Target, a polyketide cyclase from Nocardia: MKMSVEFEINQTAHYPYPAAQVWRLCGTPGRIDQWLPAVKKSWMDGDIRYAELEGGAGQARERITEHNDEQYFYAYDYIDGPLVLKEFSSRFAVSAATDGGCTVVWTARFRADSEAEGAGLKEAVDGMYEGGLEQIGEVLRPGRE

Starting minibinder: NEKKNMLIFIVTIMIQRFKRFLRRLKKRIESGEGTSPKDNIKEIIKVLRKDIKILIIMYKVLN

Predicted complex (target, then binder):
């Protein structure tokens, strides 16, 4: 019997800003549109995050399953959207670094029906996460003119 | 609807990634940091090869 294939994302970035500062931008799941370039508009309805995607690509829904403002992380599951991501779960976390800055780790797992389909989906999610982490740095950079 | 939206999203992500790459490359060239024109072209080719690989995968999935 042919089984589905699991894929992983692990995107990280370091910032020269305190963890609390990065969390203030990123720690409210429904405001992800303030820094994630792939999302045109986002909001919460209960524990479900809605994201209107850029490019006219439609809408995604995700359930926030954990949210901890003291430890600077939240986790969520994918409900539906334009990418067919099966058994998708994700975690966004900010950790203080010893140099006074912080590190963001954005991880996810999902399954796909084939290696080819999953590889394409992984490239898309990787690209979206990478773009978001870069934009966090740009939003917080002093004197961005 | 479903496959169309997936393709639109993937293309949107690819466009955004390429724009970020070009922005960084432009800044590097403008700063005068020790990169040759040939090395810059090689880097562009590398990025384009990655995008082509993604499109080939999507072509196979959509067929």
């Amino acid at each position: 019997m042919k089984m589905s294939v699991e894929f992983e994302i692990n995107q990280t970035a370091h910032y020269p800003y305190p963890a609390a500062q990065v969390w203030r931008l990123c720690g409210t799941p429904g405001r992800i549109d303030q820094w994630l370039p792939a999302v045109k508009k986002s909001w919460m309805d209960g524990d479900i995050r809605y994201a209107e995607l850029e490019g006219g690509a439609g809408q995604a829904r995700e359930r926030i399953t954990e949210h901890n403002d003291e430890q600077y992380f939240y986790a969520y599951d994918y409900i539906d959207g334009p990418l067919v991501l099966k058994e998708f779960s994700s975690r966004f976390a900010v950790s203080a670094a010893t140099d006074g800055g912080c590190t963001v780790v954005w991880t996810a797992r999902f399954r796909a029906d084939s290696e080819a389909e999953g590889a394409g989906l992984k490239e898309a999610v990787d690209g979206m996460y990478e773009g978001g982490l870069e934009q966090i740095g740009e939003v917080l950079r002093p004197g961005r003119e | 609807n479903e496959k169309k939206n997936m393709l639109i999203f993937i293309v949107t992500i690819m466009i955004q990634r390429f724009k970020r790459f070009l922005r960084r490359l432009k800044k590097r060239i403008e700063s005068g940091e020790g990169t040759s024109p040939k090395d810059n072209i090689k880097e562009i080719i590398k990025v384009l090869r990655k995008d082509i690989k993604i499109l080939i995968i999507m072509y196979k999935v959509l067929n």

None of these binders has been made or tested; every structure and outcome is a computed prediction.

## Mutant 1: F9L

Relative to the starting design, our baseline, F9L leaves the predicted association with the target about the same. F9, on the binder's first helix, nestles among target residues A38, L53, A57, P82, L83 and M128. Leucine keeps all but A38, while the binder's R17 and I57 lose contacts elsewhere. A smaller hydrophobic side chain apparently fills this greasy patch well enough. With no gain, the baseline stays.

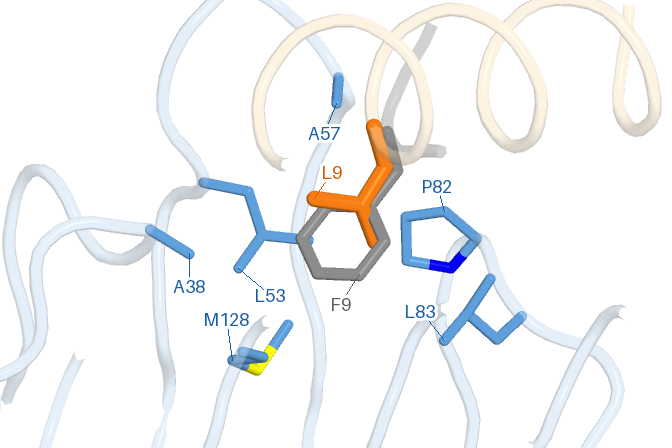
F9L, with the old side chain in gray, the new one in orange, and target residues A38, L53, A57, P82, L83 and M128 in blue. Only one of the repeated predictions is pictured each time, with dashes for its possible hydrogen bonds; the text follows the consensus of the predictions, so the two can differ.

## Mutant 2: F9G

All told, the F9G variant is predicted to bind far more weakly. It no longer settles into a reliable position on the target. Glycine has no side chain to fill the patch and also tends to destabilize helices, either of which could explain the drop.

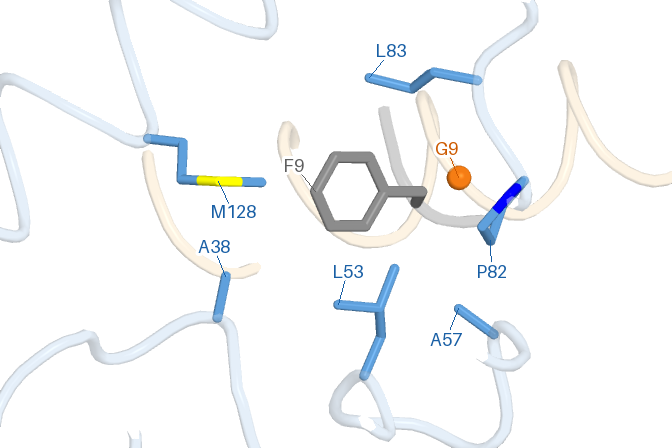
F9G beside the target's L53, L83 and M128.

## Mutant 3: N5Q and R20Y

Swapping in N5Q and R20Y, both on helix 1, makes the binder a much worse partner in the prediction. In the baseline, N5 touches the target's A57, while R20 lies against G131 and forms a salt bridge with E134. The mutant has no dependable placement. Losing that charge pair is a plausible cause, but the two swaps can't be judged separately.

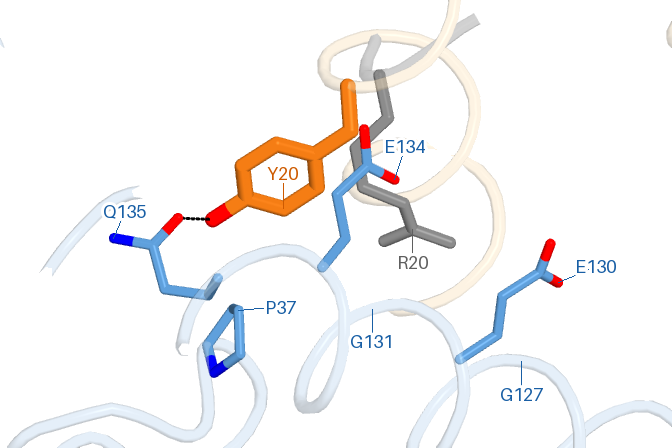
R20Y near the target's E130, G131 and E134.

## Mutant 4: I13V and R20K

Against the baseline, I13V with R20K sharply weakens the predicted association. I13, on helix 1, normally rests on the target's A124, G127 and M128, a helical surface whose small residues let a binder come close. Valine shortens that reach, and lysine keeps arginine's charge but lacks its broad hydrogen-bonding tip. Either might matter, and the docking is too uncertain to say which.

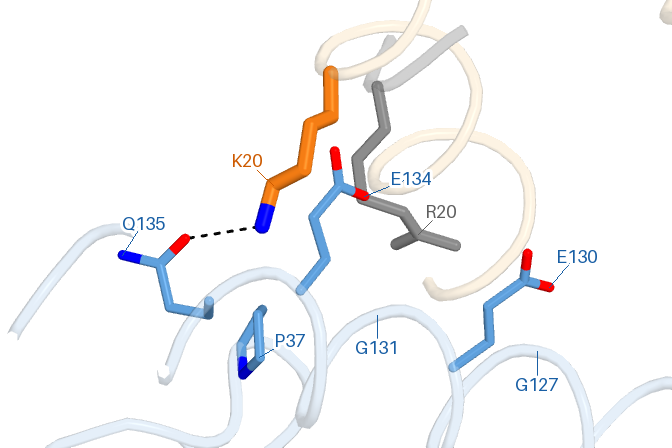
R20K near the target's E130, G131 and E134.

## Mutant 5: Q16N and K50L

The variant carrying Q16N and K50L is expected to bind more weakly. Q16, on helix 1, hydrogen-bonds to the backbone of the target's P37, and K50, on helix 2, pairs with the target's E123. Neither replacement holds a steady contact, probably because asparagine is too short and leucine uncharged. The binder's M14 and R17 find new contacts, but N5 and I8 slip off the target's A57, and F9 leaves P82.

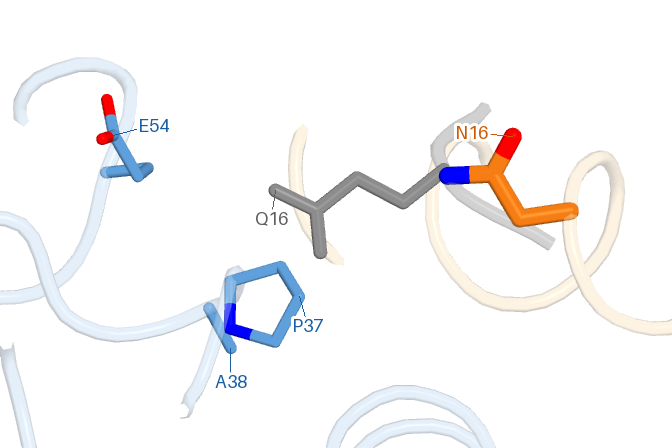
Q16N beside the target's P37, A38 and E54.

## Mutant 6: V61L

V61L makes the binder neither better nor worse in the model. Near the end of helix 2, V61 touches the target's A116 and E117. Leucine keeps only E117, and the binder's I57 also lets go of A116, which suggests that A116 contributes little.

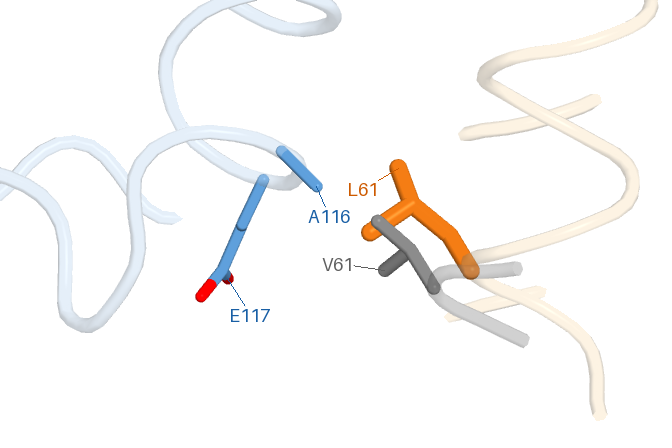
V61L next to the target's A116 and E117.

## Mutant 7: F9R

Compared with the baseline, F9R greatly weakens the modelled association. No trustworthy arrangement of the complex emerges. Arginine has bulk, but burying its charge among the target's L53, L83 and M128 would be costly. Together with the leucine and glycine results, this suggests position 9 needs a side chain that is both sizeable and nonpolar.

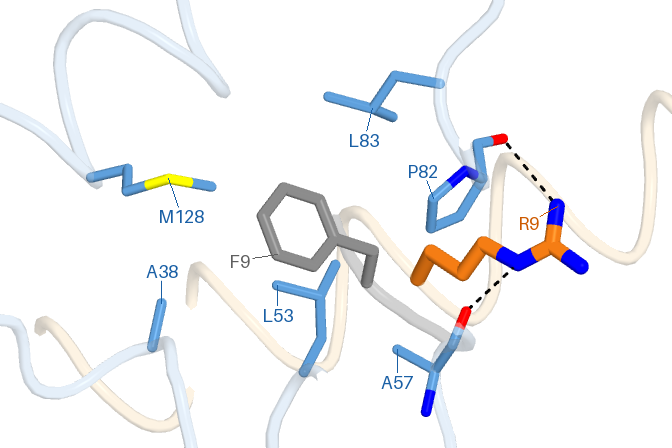
F9R among the target's L53, L83 and M128.

## Mutant 8: R20I and K50E

Overall, the R20I and K50E variant is predicted to bind more weakly. Isoleucine still touches the target's G131 and E134 but cannot form a salt bridge. Glutamate at binder position 50 loses the target's E123, whose charge it now shares. New contacts from the binder's Q16 and R17 don't make up the difference. Giving up positive charges beside an acidic helix likely hurts, though each swap's share is unknown.

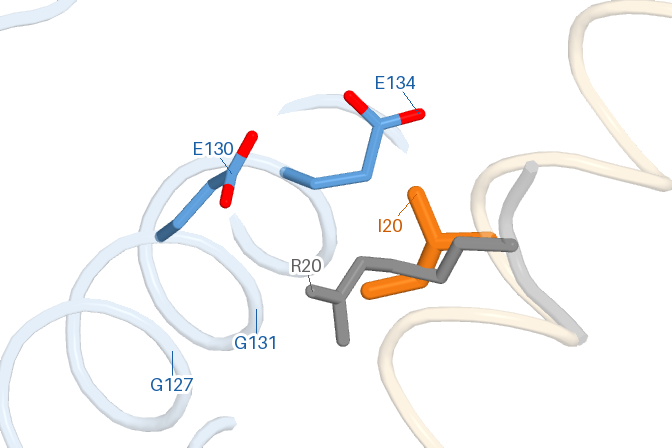
R20I facing the target's G131 and E134.

## Mutant 9: E2Q and I8K

E2Q and I8K, both early in helix 1, make the binder a better predicted partner. E2 only grazes the target's P82, whereas glutamine hydrogen-bonds to the backbone of G81 and P82 and rests against V84. K8 keeps isoleucine's contact with the target's A57 and adds a hydrogen bond to the backbone of G56. The binder's I10 loses its touch on L83.

Loops often leave backbone carbonyls exposed, and both new side chains can donate hydrogen bonds to them. That may explain the gain, though neither swap is tested alone. This mutant becomes the baseline.

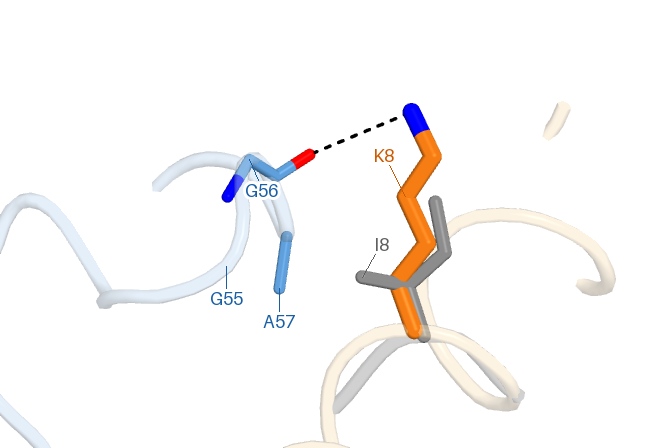
I8K alongside the target's G55, G56 and A57.

## Mutant 10: R17Y and R24A

Relative to the new baseline, R17Y with R24A severely weakens the predicted association. These helix 1 arginines form salt bridges with the target's E123 and E134, respectively. Both bridges vanish and the binder docks differently, with Y17 hydrogen-bonding to the backbone of the target's G127 and touching G131, and A24 just brushing E138 and R141. Removing both charges at once may be what unseats it.

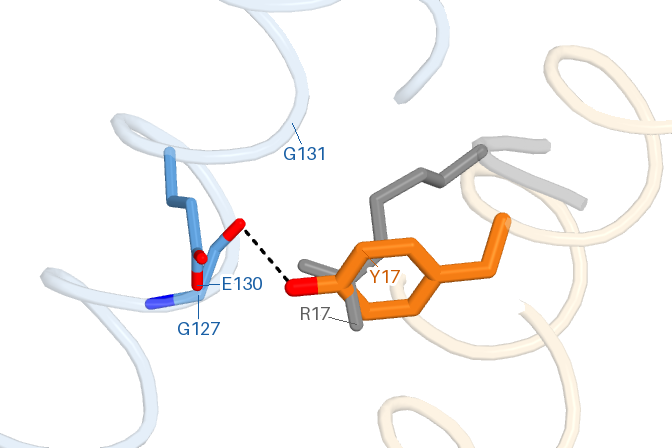
R17Y near the target's G127, E130 and G131, with the old binder laid onto the new pose.

## Mutant 11: V61I

On balance, the V61I variant is computed to bind no differently. Like leucine before it, isoleucine keeps the target's E117 and loses A116. An extra carbon at this end of helix 2 seems to buy nothing.

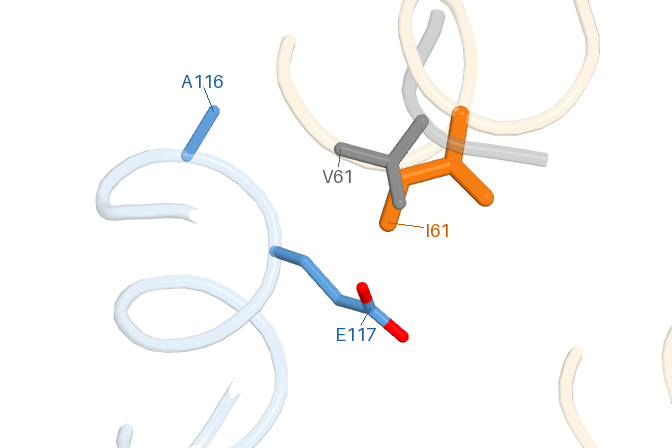
V61I next to the target's A116 and E117.

## Mutant 12: I57V

I57V leaves the binder about as good as before in the prediction. On helix 2, the shorter valine still reaches the target's A116, so the missing carbon appears dispensable. Elsewhere, the binder's Q2 settles against P82, without a clear benefit.

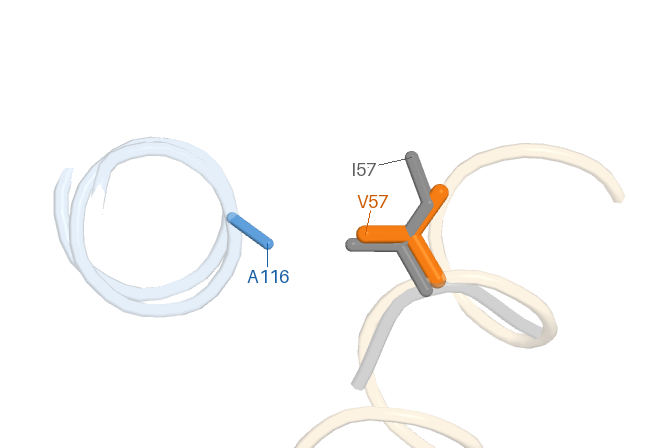
I57V beside the target's A116.

## Mutant 13: I13L

Against the baseline, I13L does not appreciably alter the modelled association. Leucine holds the target's A124 and M128 but loses G127. Other contacts reshuffle: the binder's I10 replaces M6 on L83, K50 and K53 lean against E123, and V61 leaves E117. Position 13 seems to accept a different hydrophobic shape of the same size.

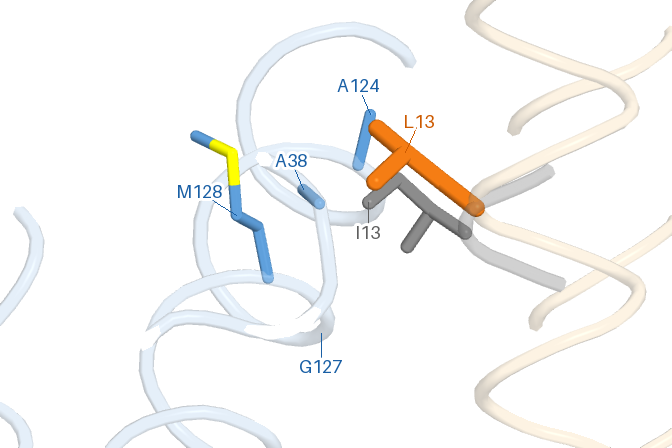
L13 from the I13L swap near the target's A124, G127 and M128.

## Mutant 14: I54T and M58F

Taken as a whole, the I54T and M58F variant is expected to bind about as strongly as the baseline. On helix 2, threonine preserves isoleucine's contact with the target's E123, and phenylalanine preserves methionine's with G120. The binder's F9 loses A38. This face looks tolerant, although opposing effects of the two swaps could be cancelling.

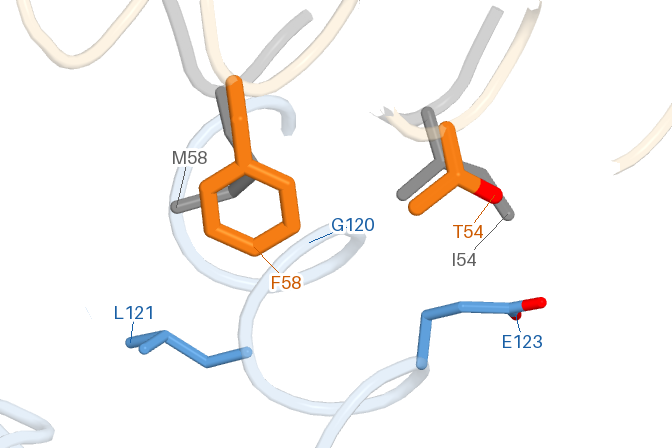
I54T and M58F against the target's G120, L121 and E123.

## Mutant 15: R17D

R17D makes little difference to the binder's predicted grip. Aspartate gives up the salt bridge with the target's E123 and lies against G127. The binder's R20 loses its bridge to E134 but touches E130, while R24 gains a bridge to E130. That rearrangement may explain why a charge reversal is tolerated beside such an acidic surface.

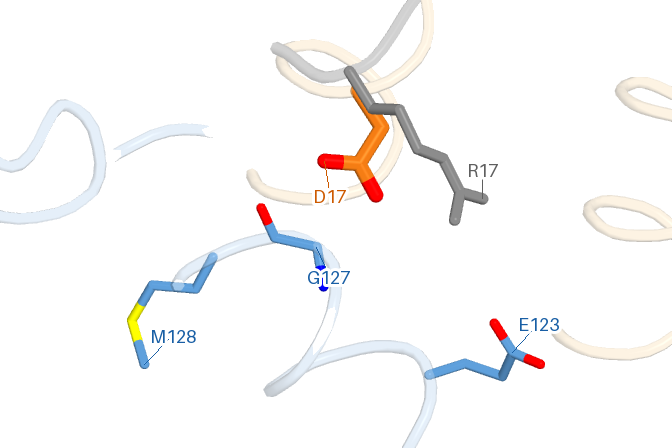
R17D near the target's E123, G127 and M128.

## Mutant 16: R24K

Compared with the baseline, R24K leaves the computed association essentially unchanged. Lysine maintains the salt bridge with the target's E134, and the binder's I10 regains L83. Either positive side chain appears to serve here.

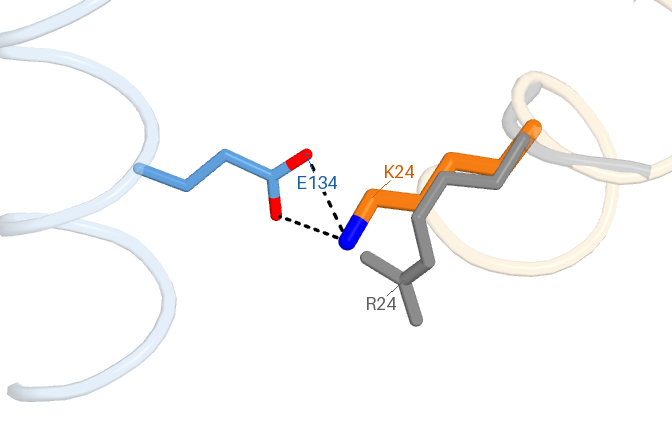
R24K facing the target's E134.

## Mutant 17: R24N

In sum, the R24N variant is predicted to bind no differently. Asparagine trades the salt bridge for a hydrogen bond to the same target residue, E134, and the binder's K27 picks up a bridge to E138. Position 24 can evidently do without its charge, perhaps because these contacts compensate.

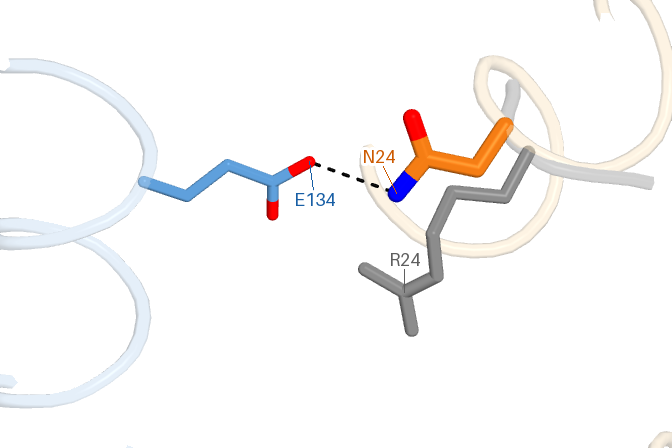
R24N facing the target's E134.

## Mutant 18: I57Y

I57Y neither helps nor harms the binder's expected affinity. Tyrosine leaves the target's A116 and spreads across E117, G120 and L121. Elsewhere, the binder's I10 gains L83 and F9 loses A38. The contacts don't explain why the broader footprint brings no benefit, and the baseline still carries only E2Q and I8K.

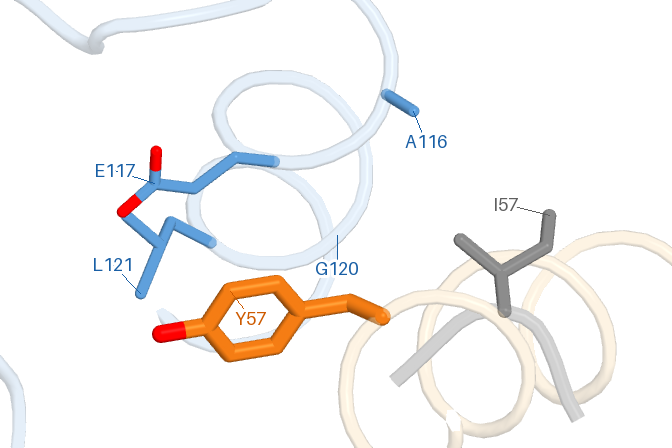
I57Y near the target's A116, E117, G120 and L121.

## Mutant 19: M14F

Relative to the baseline, M14F strengthens the predicted association. M14, on helix 1, has no consistent contact with the target, but phenylalanine lies against E123, presumably along the nonpolar stem of its side chain. The binder's I10 also regains L83, and M58 reaches the target's E117 and L121. The rigid ring may both add contact surface and help seat helix 2. This swap is kept.

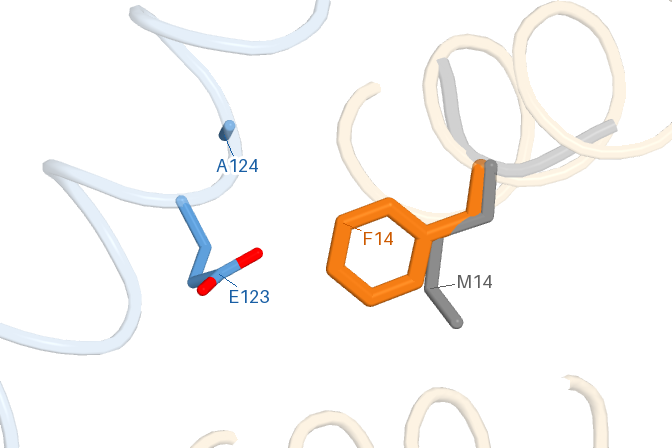
M14F beside the target's E123 and A124.

## What this target wants

The best design carries E2Q, I8K and M14F. It is predicted to bind far better than the start, with a confidently modelled interface.

Final sequence: NQKKNMLKFIVTIFIQRFKRFLRRLKKRIESGEGTSPKDNIKEIIKVLRKDIKILIIMYKVLN

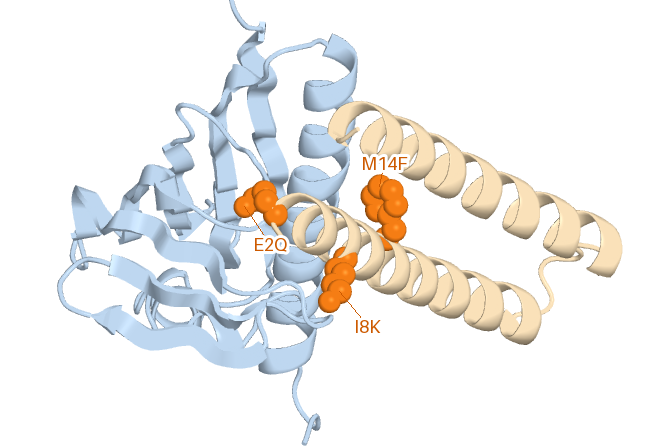
The whole final complex, with the target in pale blue, the binder in pale orange and the side chains that differ from the start as orange spheres.

The predictions favor a hydrophobic core on binder helix 1. Position 9 needs a substantial nonpolar side chain, phenylalanine or leucine, against the target's L53, L83 and M128; avoid glycine and arginine there. Isoleucine or leucine suits position 13 over A124 and M128, and phenylalanine beats methionine at 14, beside E123.

Around that core, the predictions favor hydrogen-bond donors long enough to reach the target's loop backbones: Q2 at G81 and P82, Q16 at P37, and K8 near G56. Q2 and K8 help as a pair, though K8's hydrogen bond is absent from the final model.

Facing the target's acidic E130 and E134, arginine is the safest choice at binder position 20. Every mutant that replaces R20 or K50 fares worse, although each carries a second swap. Positions 17 and 24 tolerate the single changes tried, but avoid combining R17Y with R24A. On helix 2, positions 54, 57, 58 and 61 accept varied side chains, and extra bulk there brings no predicted gain.